# Greasy Helices, Charged Edges: An Antibody Fv Against a Helix-Turn-Helix Protein

## The surface to be matched

How does an antibody hold a surface that is oily in the middle and charged around the rim? The target is a helix-turn-helix protein from an unclassified Pelotomaculum, and its site is built mostly from helices. Leucine, isoleucine and alanine side chains offer grease to pack against, while lysine, arginine and glutamate sit close by and reward only partners of suitable charge or polarity. A binder has to satisfy both characters at once.

The structures here are modelled, and every change in binding is a computer model's prediction, not an observation.

The target sequence is: MTVIELCRRAKGLSGVQLAKNLNLSRVVVSKIETGHKTWPRLRRDVSEALGVNEDVLFDETGRARVVPESELLKLLITKVN

The starting Fv, heavy chain then light chain, is: VH: EVQLVESGGGLVQPGGSLRLSCAASGFTISDYAMHWVRQAPGKGLEWVASISPSGGTTSYADSVKGRFTISADTSKNTAYLQMNSLRAEDTAVYYCARDLVKNFPGVGIFDYWGQGTLVTVSS VL: DIQMTQSPSSLSASVGDRVTITCRASQSTSNILAWYQQKPGKAPKLLIYSDDVLQSGVPSRFSGSRSGTDFTLTISSLQPEDFATYYCQQSSFTRTPATFGQGTKVEIK

Residues are counted straight along each chain as shown. The prefixes H: and L: mark the binder's heavy and light chains; residues without a prefix are called the target's.

In the starting model, H:Phe104 fills a greasy spot formed by the target's Cys7, Ala10, Val52 and Leu76, while H:Leu100 and H:Val107 lie against the target's Leu73. From the light chain, L:Asp52 forms a salt bridge with the target's Lys74. This design is the first current lead.

## CDR-L3 and the leucine cluster

L:Phe93 sits in CDR-L3, packs on the target's Glu69, Leu72, Leu73 and Leu76, and hydrogen-bonds to Glu69 through its own backbone. What happens with L:p.Phe93Ile, which trades a flat ring for a smaller, branched side chain?

Predicted binding is weaker, and the current lead stays. Ile93 keeps the backbone hydrogen bond but packs only on the target's Glu69 and Leu72, and the modelled pose shifts. The likely reason is size: the smaller side chain no longer reaches Leu73 and Leu76.

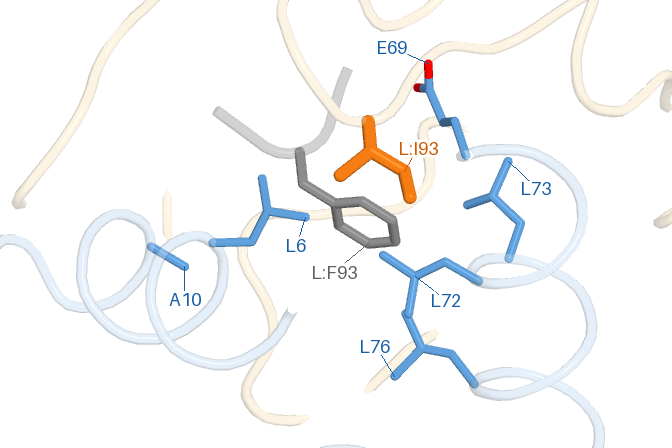
Close-up of L:p.Phe93Ile near the target's Leu6, Ala10, Glu69, Leu72, Leu73 and Leu76, with the old side chain gray, the new one orange and the target's residues blue. Throughout, dashed lines are the polar contacts of just the one model drawn; the discussion ignores those that don't recur across predictions.

Now take four small changes together: H:p.Phe104Tyr, L:p.Ser30Thr, L:p.Tyr49Phe and L:p.Ser92Thr. H:Phe104 occupies the greasy spot described above, L:Tyr49 packs on the target's Leu73, L:Ser92 hydrogen-bonds to Glu69, and L:Ser30 sits only loosely near Pro68 and Glu69. Can hydroxyl and methyl groups be shuffled this way?

This variant ranks far worse than the current lead, which remains in place. The model does not settle on a trustworthy placement, so there are no new contacts to read. Nor can the loss be assigned to any one of the four changes.

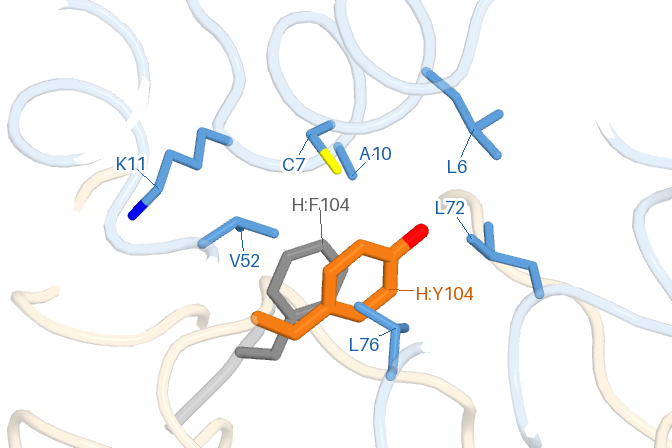
Close-up of H:p.Phe104Tyr near the target's Leu6, Cys7, Ala10, Lys11, Val52, Leu72 and Leu76.

## CDR-L2 beside the target's Lys74

L:Val53, in CDR-L2, rests against the target's Lys74. What does a much larger aromatic side chain do there, as in L:p.Val53Trp?

The change is predicted to stabilize the complex, and the variant becomes the current lead. Trp53 still packs on Lys74, so the list of contacts is unchanged. Tryptophan's broad ring probably covers more of the long lysine side chain than valine can.

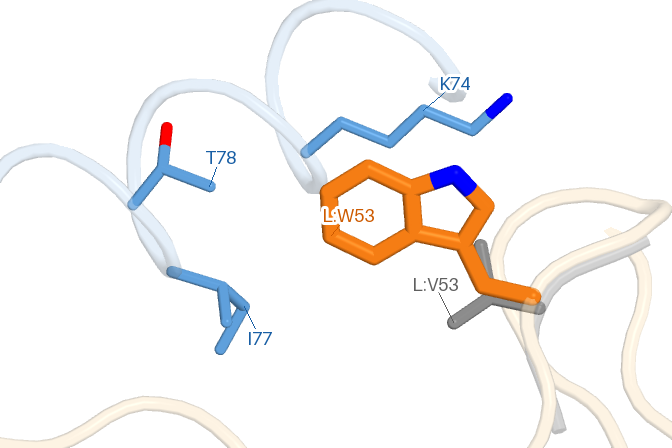
Close-up of L:p.Val53Trp near the target's Lys74, Ile77 and Thr78.

## CDR-L3 again, with its neighbors

The next variant combines H:p.Leu100Pro, L:p.Asp51His, L:p.Phe93Leu and L:p.Thr94Tyr. In the current lead, H:Leu100 packs on the target's Leu73 and Ile77, L:Asp51 hydrogen-bonds to Ser70, and L:Thr94 packs on Leu6 and Arg9. L:Phe93 now touches Leu6 as well as its earlier partners. Does the interface tolerate all four?

It ranks far worse, and the current lead is kept. No reliable pose emerges, so the model shows no replacement contacts. Several existing contacts are put at risk together, and nothing here separates one change from another.

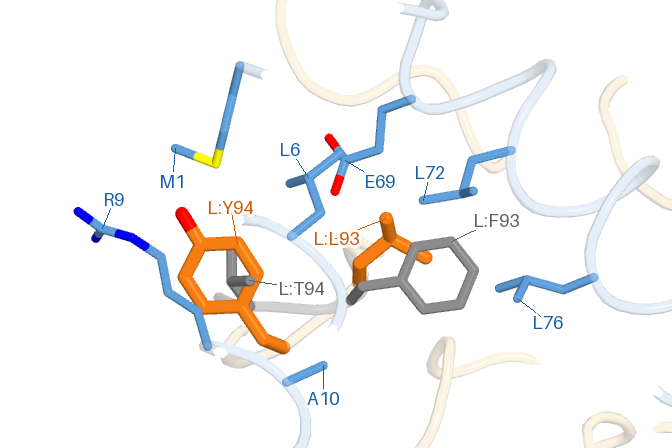
Close-up of L:p.Phe93Leu and L:p.Thr94Tyr near the target's Met1, Leu6, Arg9, Ala10, Glu69, Leu72 and Leu76.

If L:Phe93 already uses an aromatic ring to pack among the target's leucines, would a larger ring do more? L:p.Phe93Trp tests that alone.

Predicted binding is much weaker, and the lead does not change. The model cannot place Trp93 with confidence. The plainest inference is that the extra bulk does not fit this crowded spot.

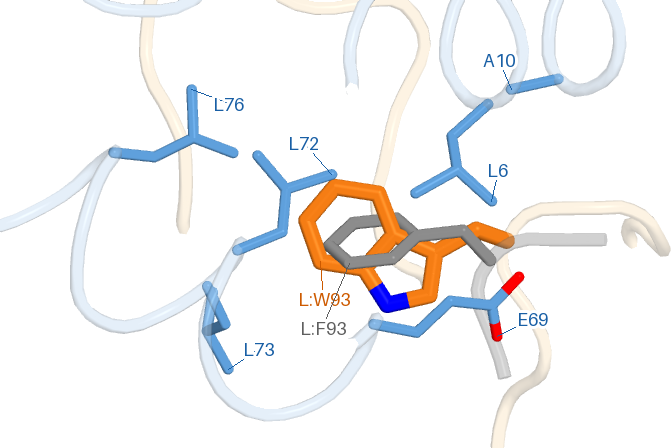
Close-up of L:p.Phe93Trp near the target's Leu6, Ala10, Glu69, Leu72, Leu73 and Leu76.

## L:Ser50 at the target's Ser70

L:Ser50, in CDR-L2, uses its side chain to hydrogen-bond to the backbone of the target's Ser70, and it packs on Lys74. With a positive lysine so near, how does a negative charge fare in L:p.Ser50Asp?

The change is predicted to destabilize the complex severely, so Ser50 stays in the current lead. Asp50 has no dependable modelled position. Perhaps the spot needs a small, neutral side chain more than it needs another charge facing Lys74, which already pairs with L:Asp52.

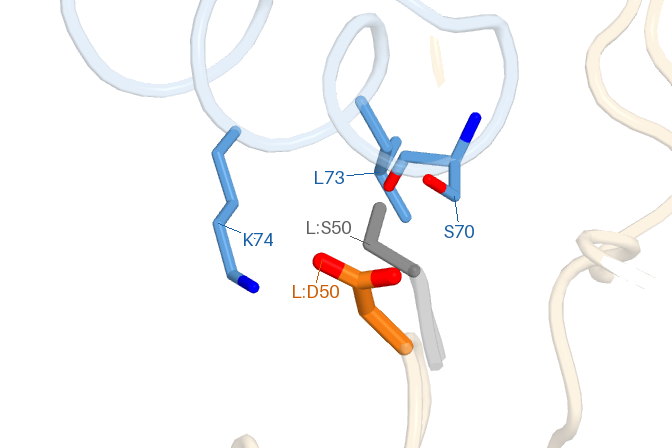
Close-up of L:p.Ser50Asp near the target's Ser70, Leu73 and Lys74.

What if the same serine becomes a large aromatic residue while the heavy chain changes too? This variant joins H:p.Pro105Ile with L:p.Ser50Tyr. H:Pro105, in CDR-H3, packs on the target's Ala10 and Lys11.

It ranks far worse than the current lead, which carries on. Again the model offers no firm pose. Tyrosine's bulk at position 50 may be part of the trouble, but the pairing leaves the share of H:p.Pro105Ile unknown.

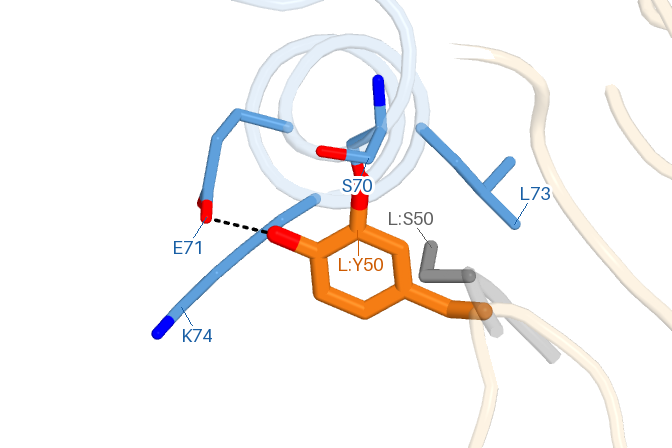
Close-up of L:p.Ser50Tyr near the target's Ser70, Glu71, Leu73 and Lys74.

## The outer end of CDR-L3 and CDR-L1

Consider H:p.Lys102Ser with L:p.Thr94Ile. H:Lys102 makes no steady contact with the target, while L:Thr94 packs on Leu6 and Arg9. Is a greasier residue at 94 suited to this corner?

The pair ranks better, and this variant becomes the current lead. Ile94 packs on the target's Met1, Leu6, Arg9 and Ala10, whereas Ser102 only comes near Val80. L:Ser30 also now packs on Glu69 and hydrogen-bonds to it differently. Losing threonine's hydroxyl for a fully greasy side chain plausibly suits Met1, Leu6 and Ala10, although the two changes are not tested apart.

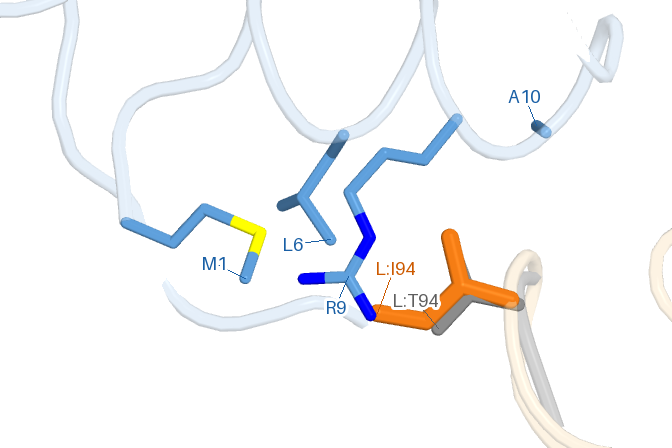
Close-up of L:p.Thr94Ile near the target's Met1, Leu6, Arg9 and Ala10.

L:Ile32, in CDR-L1, packs on the target's Glu69, Ser70 and Leu73, and L:Ser92 hydrogen-bonds to Glu69. How does the site respond to L:p.Ile32Asn together with L:p.Ser92Tyr?

Predicted binding drops sharply, and the current lead holds. Neither new side chain has a position the model can vouch for. Polar asparagine is a poor match for Leu73, which may contribute, but the larger residue at 92 could matter as much.

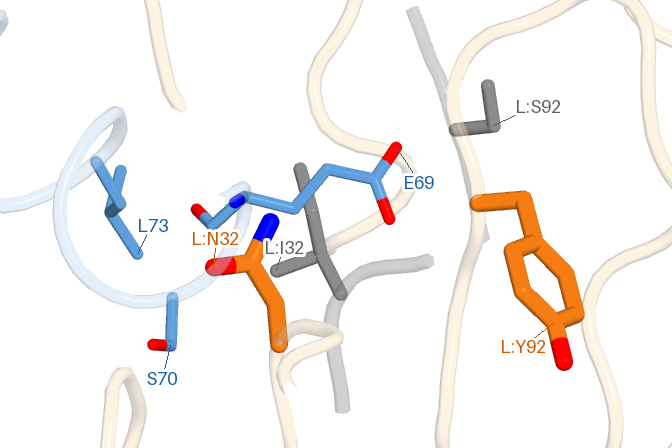
Close-up of L:p.Ile32Asn and L:p.Ser92Tyr near the target's Glu69, Ser70 and Leu73.

The following variant brings back an earlier change in new company: H:p.Ser102Lys, L:p.Ser30Asp, L:p.Phe93Ile and L:p.Ala98Pro. In the current lead, Phe93 packs on the target's Glu69, Leu72, Leu73 and Leu76, Ser30 contacts Glu69, Ser102 is only near Val80, and Ala98 has no steady contact. Does isoleucine at 93 behave as it did alone?

This time the combination is predicted to stabilize the complex, and it becomes the current lead. Ile93 packs on Leu6 and Leu72 and keeps its backbone hydrogen bond to Glu69. Asp30 packs on Pro68 and shares a backbone-to-backbone hydrogen bond with Glu69, despite the like charges lying close together. Lys102 and Pro98 make no steady contact. The contacts do not show which change helps, only that the verdict on Ile93 may depend on its surroundings.

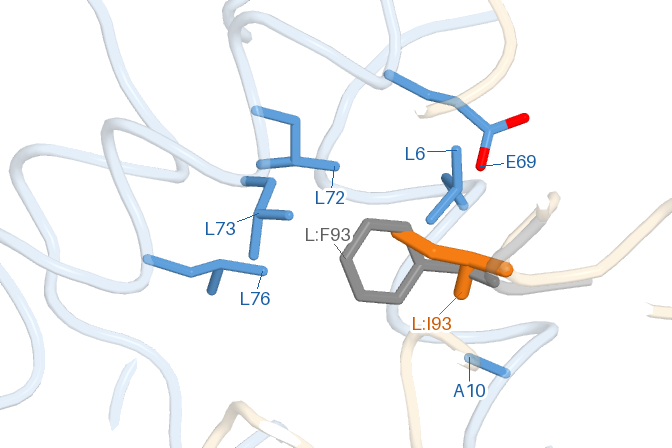
Close-up of L:p.Phe93Ile near the target's Leu6, Ala10, Glu69, Leu72, Leu73 and Leu76.

## Where CDR-L1, CDR-L2 and CDR-H3 meet

What do two histidines do in L:p.Asn31His and L:p.Ser50His? L:Asn31 lies loosely near the target's Glu69 and Ser70, and Ser50 still bonds to the Ser70 backbone and packs on Lys74.

The variant ranks far worse, leaving the current lead untouched. His50 packs on Ser70, Leu73 and Lys74, but the hydrogen bond to Ser70 is gone. L:Asp30 loses its backbone bond to Glu69, and both H:Leu100 and L:Tyr49 lose their packing on Leu73. The added contacts at 50 probably do not repay those losses.

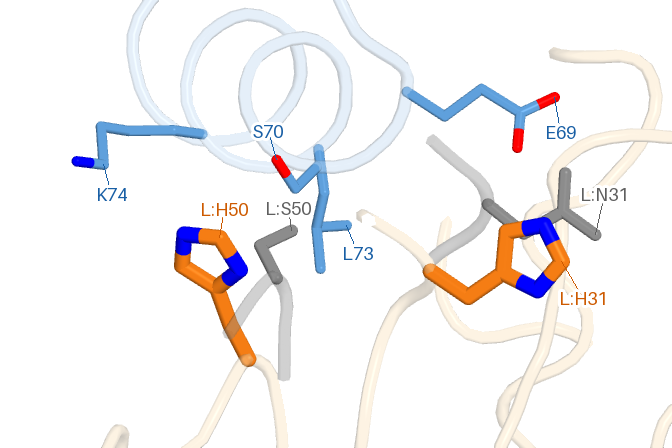
Close-up of L:p.Ser50His and L:p.Asn31His near the target's Glu69, Ser70, Leu73 and Lys74.

Another variant spans both chains: H:p.Lys102Val, H:p.Pro105Tyr, L:p.Ser50Met and L:p.Trp53Glu. Trp53 now packs on the target's Lys74, Ile77 and Thr78; Pro105 packs on Ala10 and Lys11; Ser50 keeps its bond to Ser70; Lys102 has no steady contact. Can glutamate's charge stand in for tryptophan's surface?

Not in this set, which is predicted to destabilize the complex by a wide margin. The current lead stands. The model gives no confident placement for the new residues. Glutamate could attract Lys74 but offers little to Ile77, one possible factor among four changes.

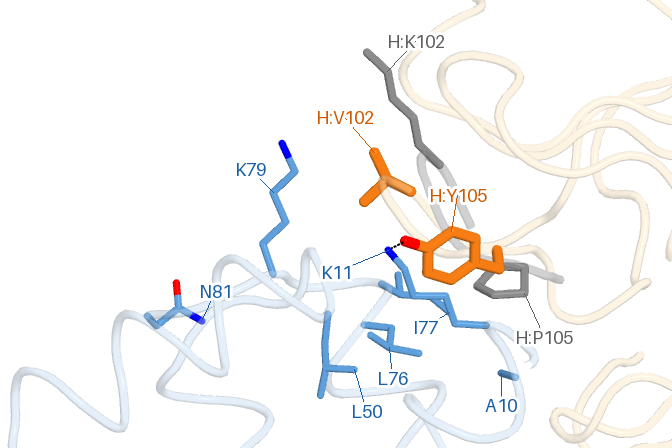
Close-up of H:p.Pro105Tyr and H:p.Lys102Val near the target's Ala10, Lys11, Leu76 and Ile77.

H:Asn103, in CDR-H3, only brushes the target's Gly51. Does L:Trp53's heavy-chain counterpart matter if it touches so little, as tested by H:p.Asn103Pro?

Predicted binding is weaker, so Asn103 is retained. Pro103 has no steady contact, yet neighboring H:Phe104 gains packing on Ala10. The contacts therefore do not account for the loss; proline's stiff backbone may disturb the loop.

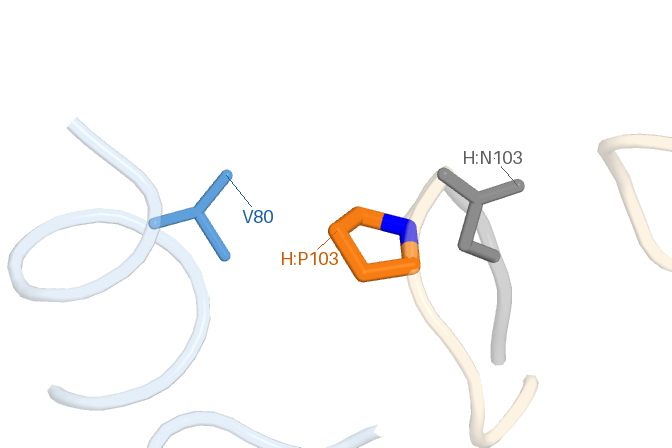
Close-up of H:p.Asn103Pro near the target's Val80.

Next come H:p.Asn103Gly, L:p.Asp30Tyr, L:p.Asn31Thr and L:p.Trp53Ile. Asp30 packs on the target's Pro68 and sits close to Glu69, whose charge it shares; Asn103 and Asn31 have only loose contacts; Trp53 covers Lys74, Ile77 and Thr78. Does removing the like charge help?

The set ranks far worse, and the current lead persists. No sound pose is available to show where the new side chains go. Isoleucine has less surface than tryptophan, which may count against it, but the four effects cannot be separated.

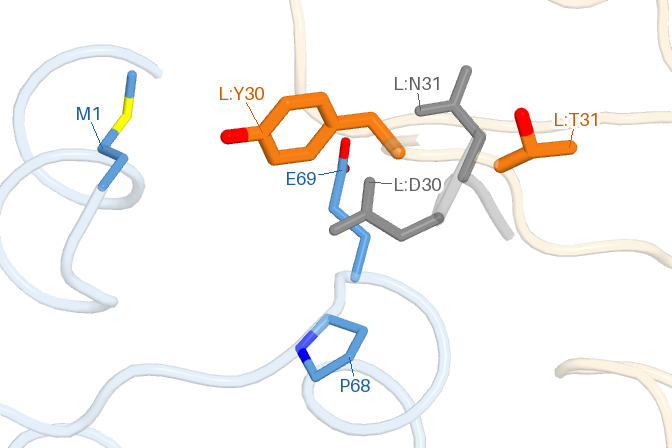
Close-up of L:p.Asp30Tyr and L:p.Asn31Thr near the target's Met1, Pro68 and Glu69, with the variant laid onto the earlier design's pose.

L:Tyr49 belongs to the framework rather than a binding loop, but it packs on the target's Leu73. Is its side chain needed, or will L:p.Tyr49Gly do?

The change is predicted to destabilize the complex, and Tyr49 stays. Gly49 is left with only a marginal contact to Leu73. Glycine has no side chain to pack with, which is the likely reason.

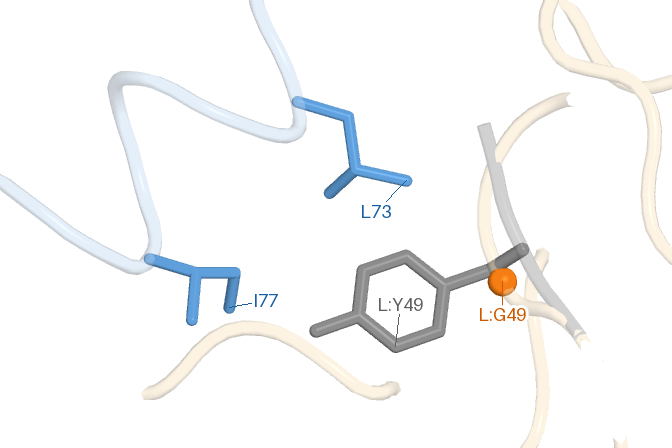
Close-up of L:p.Tyr49Gly near the target's Leu73 and Ile77.

## The design that stands at the end

The best design overall is the lead formed when L:Asp30, L:Ile93 and L:Pro98 join L:Trp53 and L:Ile94. H:102 is lysine again, as at the start, so all the lasting changes are in the light chain. It ranks far better than the starting design, and its modelled interface is confident, though real binding remains unknown.

The final sequence, heavy chain then light chain, is: VH: EVQLVESGGGLVQPGGSLRLSCAASGFTISDYAMHWVRQAPGKGLEWVASISPSGGTTSYADSVKGRFTISADTSKNTAYLQMNSLRAEDTAVYYCARDLVKNFPGVGIFDYWGQGTLVTVSS VL: DIQMTQSPSSLSASVGDRVTITCRASQSTDNILAWYQQKPGKAPKLLIYSDDWLQSGVPSRFSGSRSGTDFTLTISSLQPEDFATYYCQQSSIIRTPPTFGQGTKVEIK

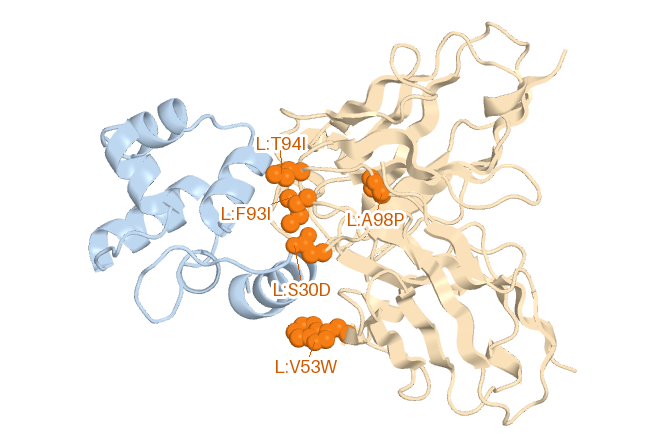
The whole final complex, with the target pale blue, the binder pale orange and the side chains that differ from the start shown as orange spheres.

## What this target wants from a binder

The predictions favor a greasy core with carefully placed polar contacts. On the heavy chain, H:Leu100, H:Phe104, H:Pro105 and H:Val107 supply the packing. Changes at the first three rank far worse, but always in company, so keeping them is prudent rather than proven. H:Asn103 is better left alone than made proline, even though it touches little.

On the light chain, the clearest lesson is at L:Ser50. Aspartate alone ranks far worse, and the sets containing tyrosine, histidine or methionine do too. A small side chain that can hydrogen-bond to the target's Ser70 is favored. Beside it, L:53 favors the broad tryptophan over valine against Lys74, and L:Asp52 supplies the opposite charge. L:Tyr49 should keep a side chain that can pack on Leu73.

L:94 appears to favor greasy isoleucine near Met1, Leu6 and Ala10, with the caution that it arrives alongside another change. L:93 depends on context: tryptophan alone ranks far worse, while isoleucine ranks worse alone but belongs to a better combination later. L:Ile32 and L:Ser92 are sensible to keep, as greasy packing and a polar partner for Glu69, though they are only tested in sets. L:Asp30 is accepted within a winning set despite lying near Glu69, so it is no general argument for negative charge there; L:Arg95, which forms a salt bridge with Glu69, is the more natural match.

What to avoid, then, is bulk at L:50, tryptophan at L:93 and the loss of the side chain at L:49. It is also wise to test changes singly, because a failed set seldom reveals which member is to blame.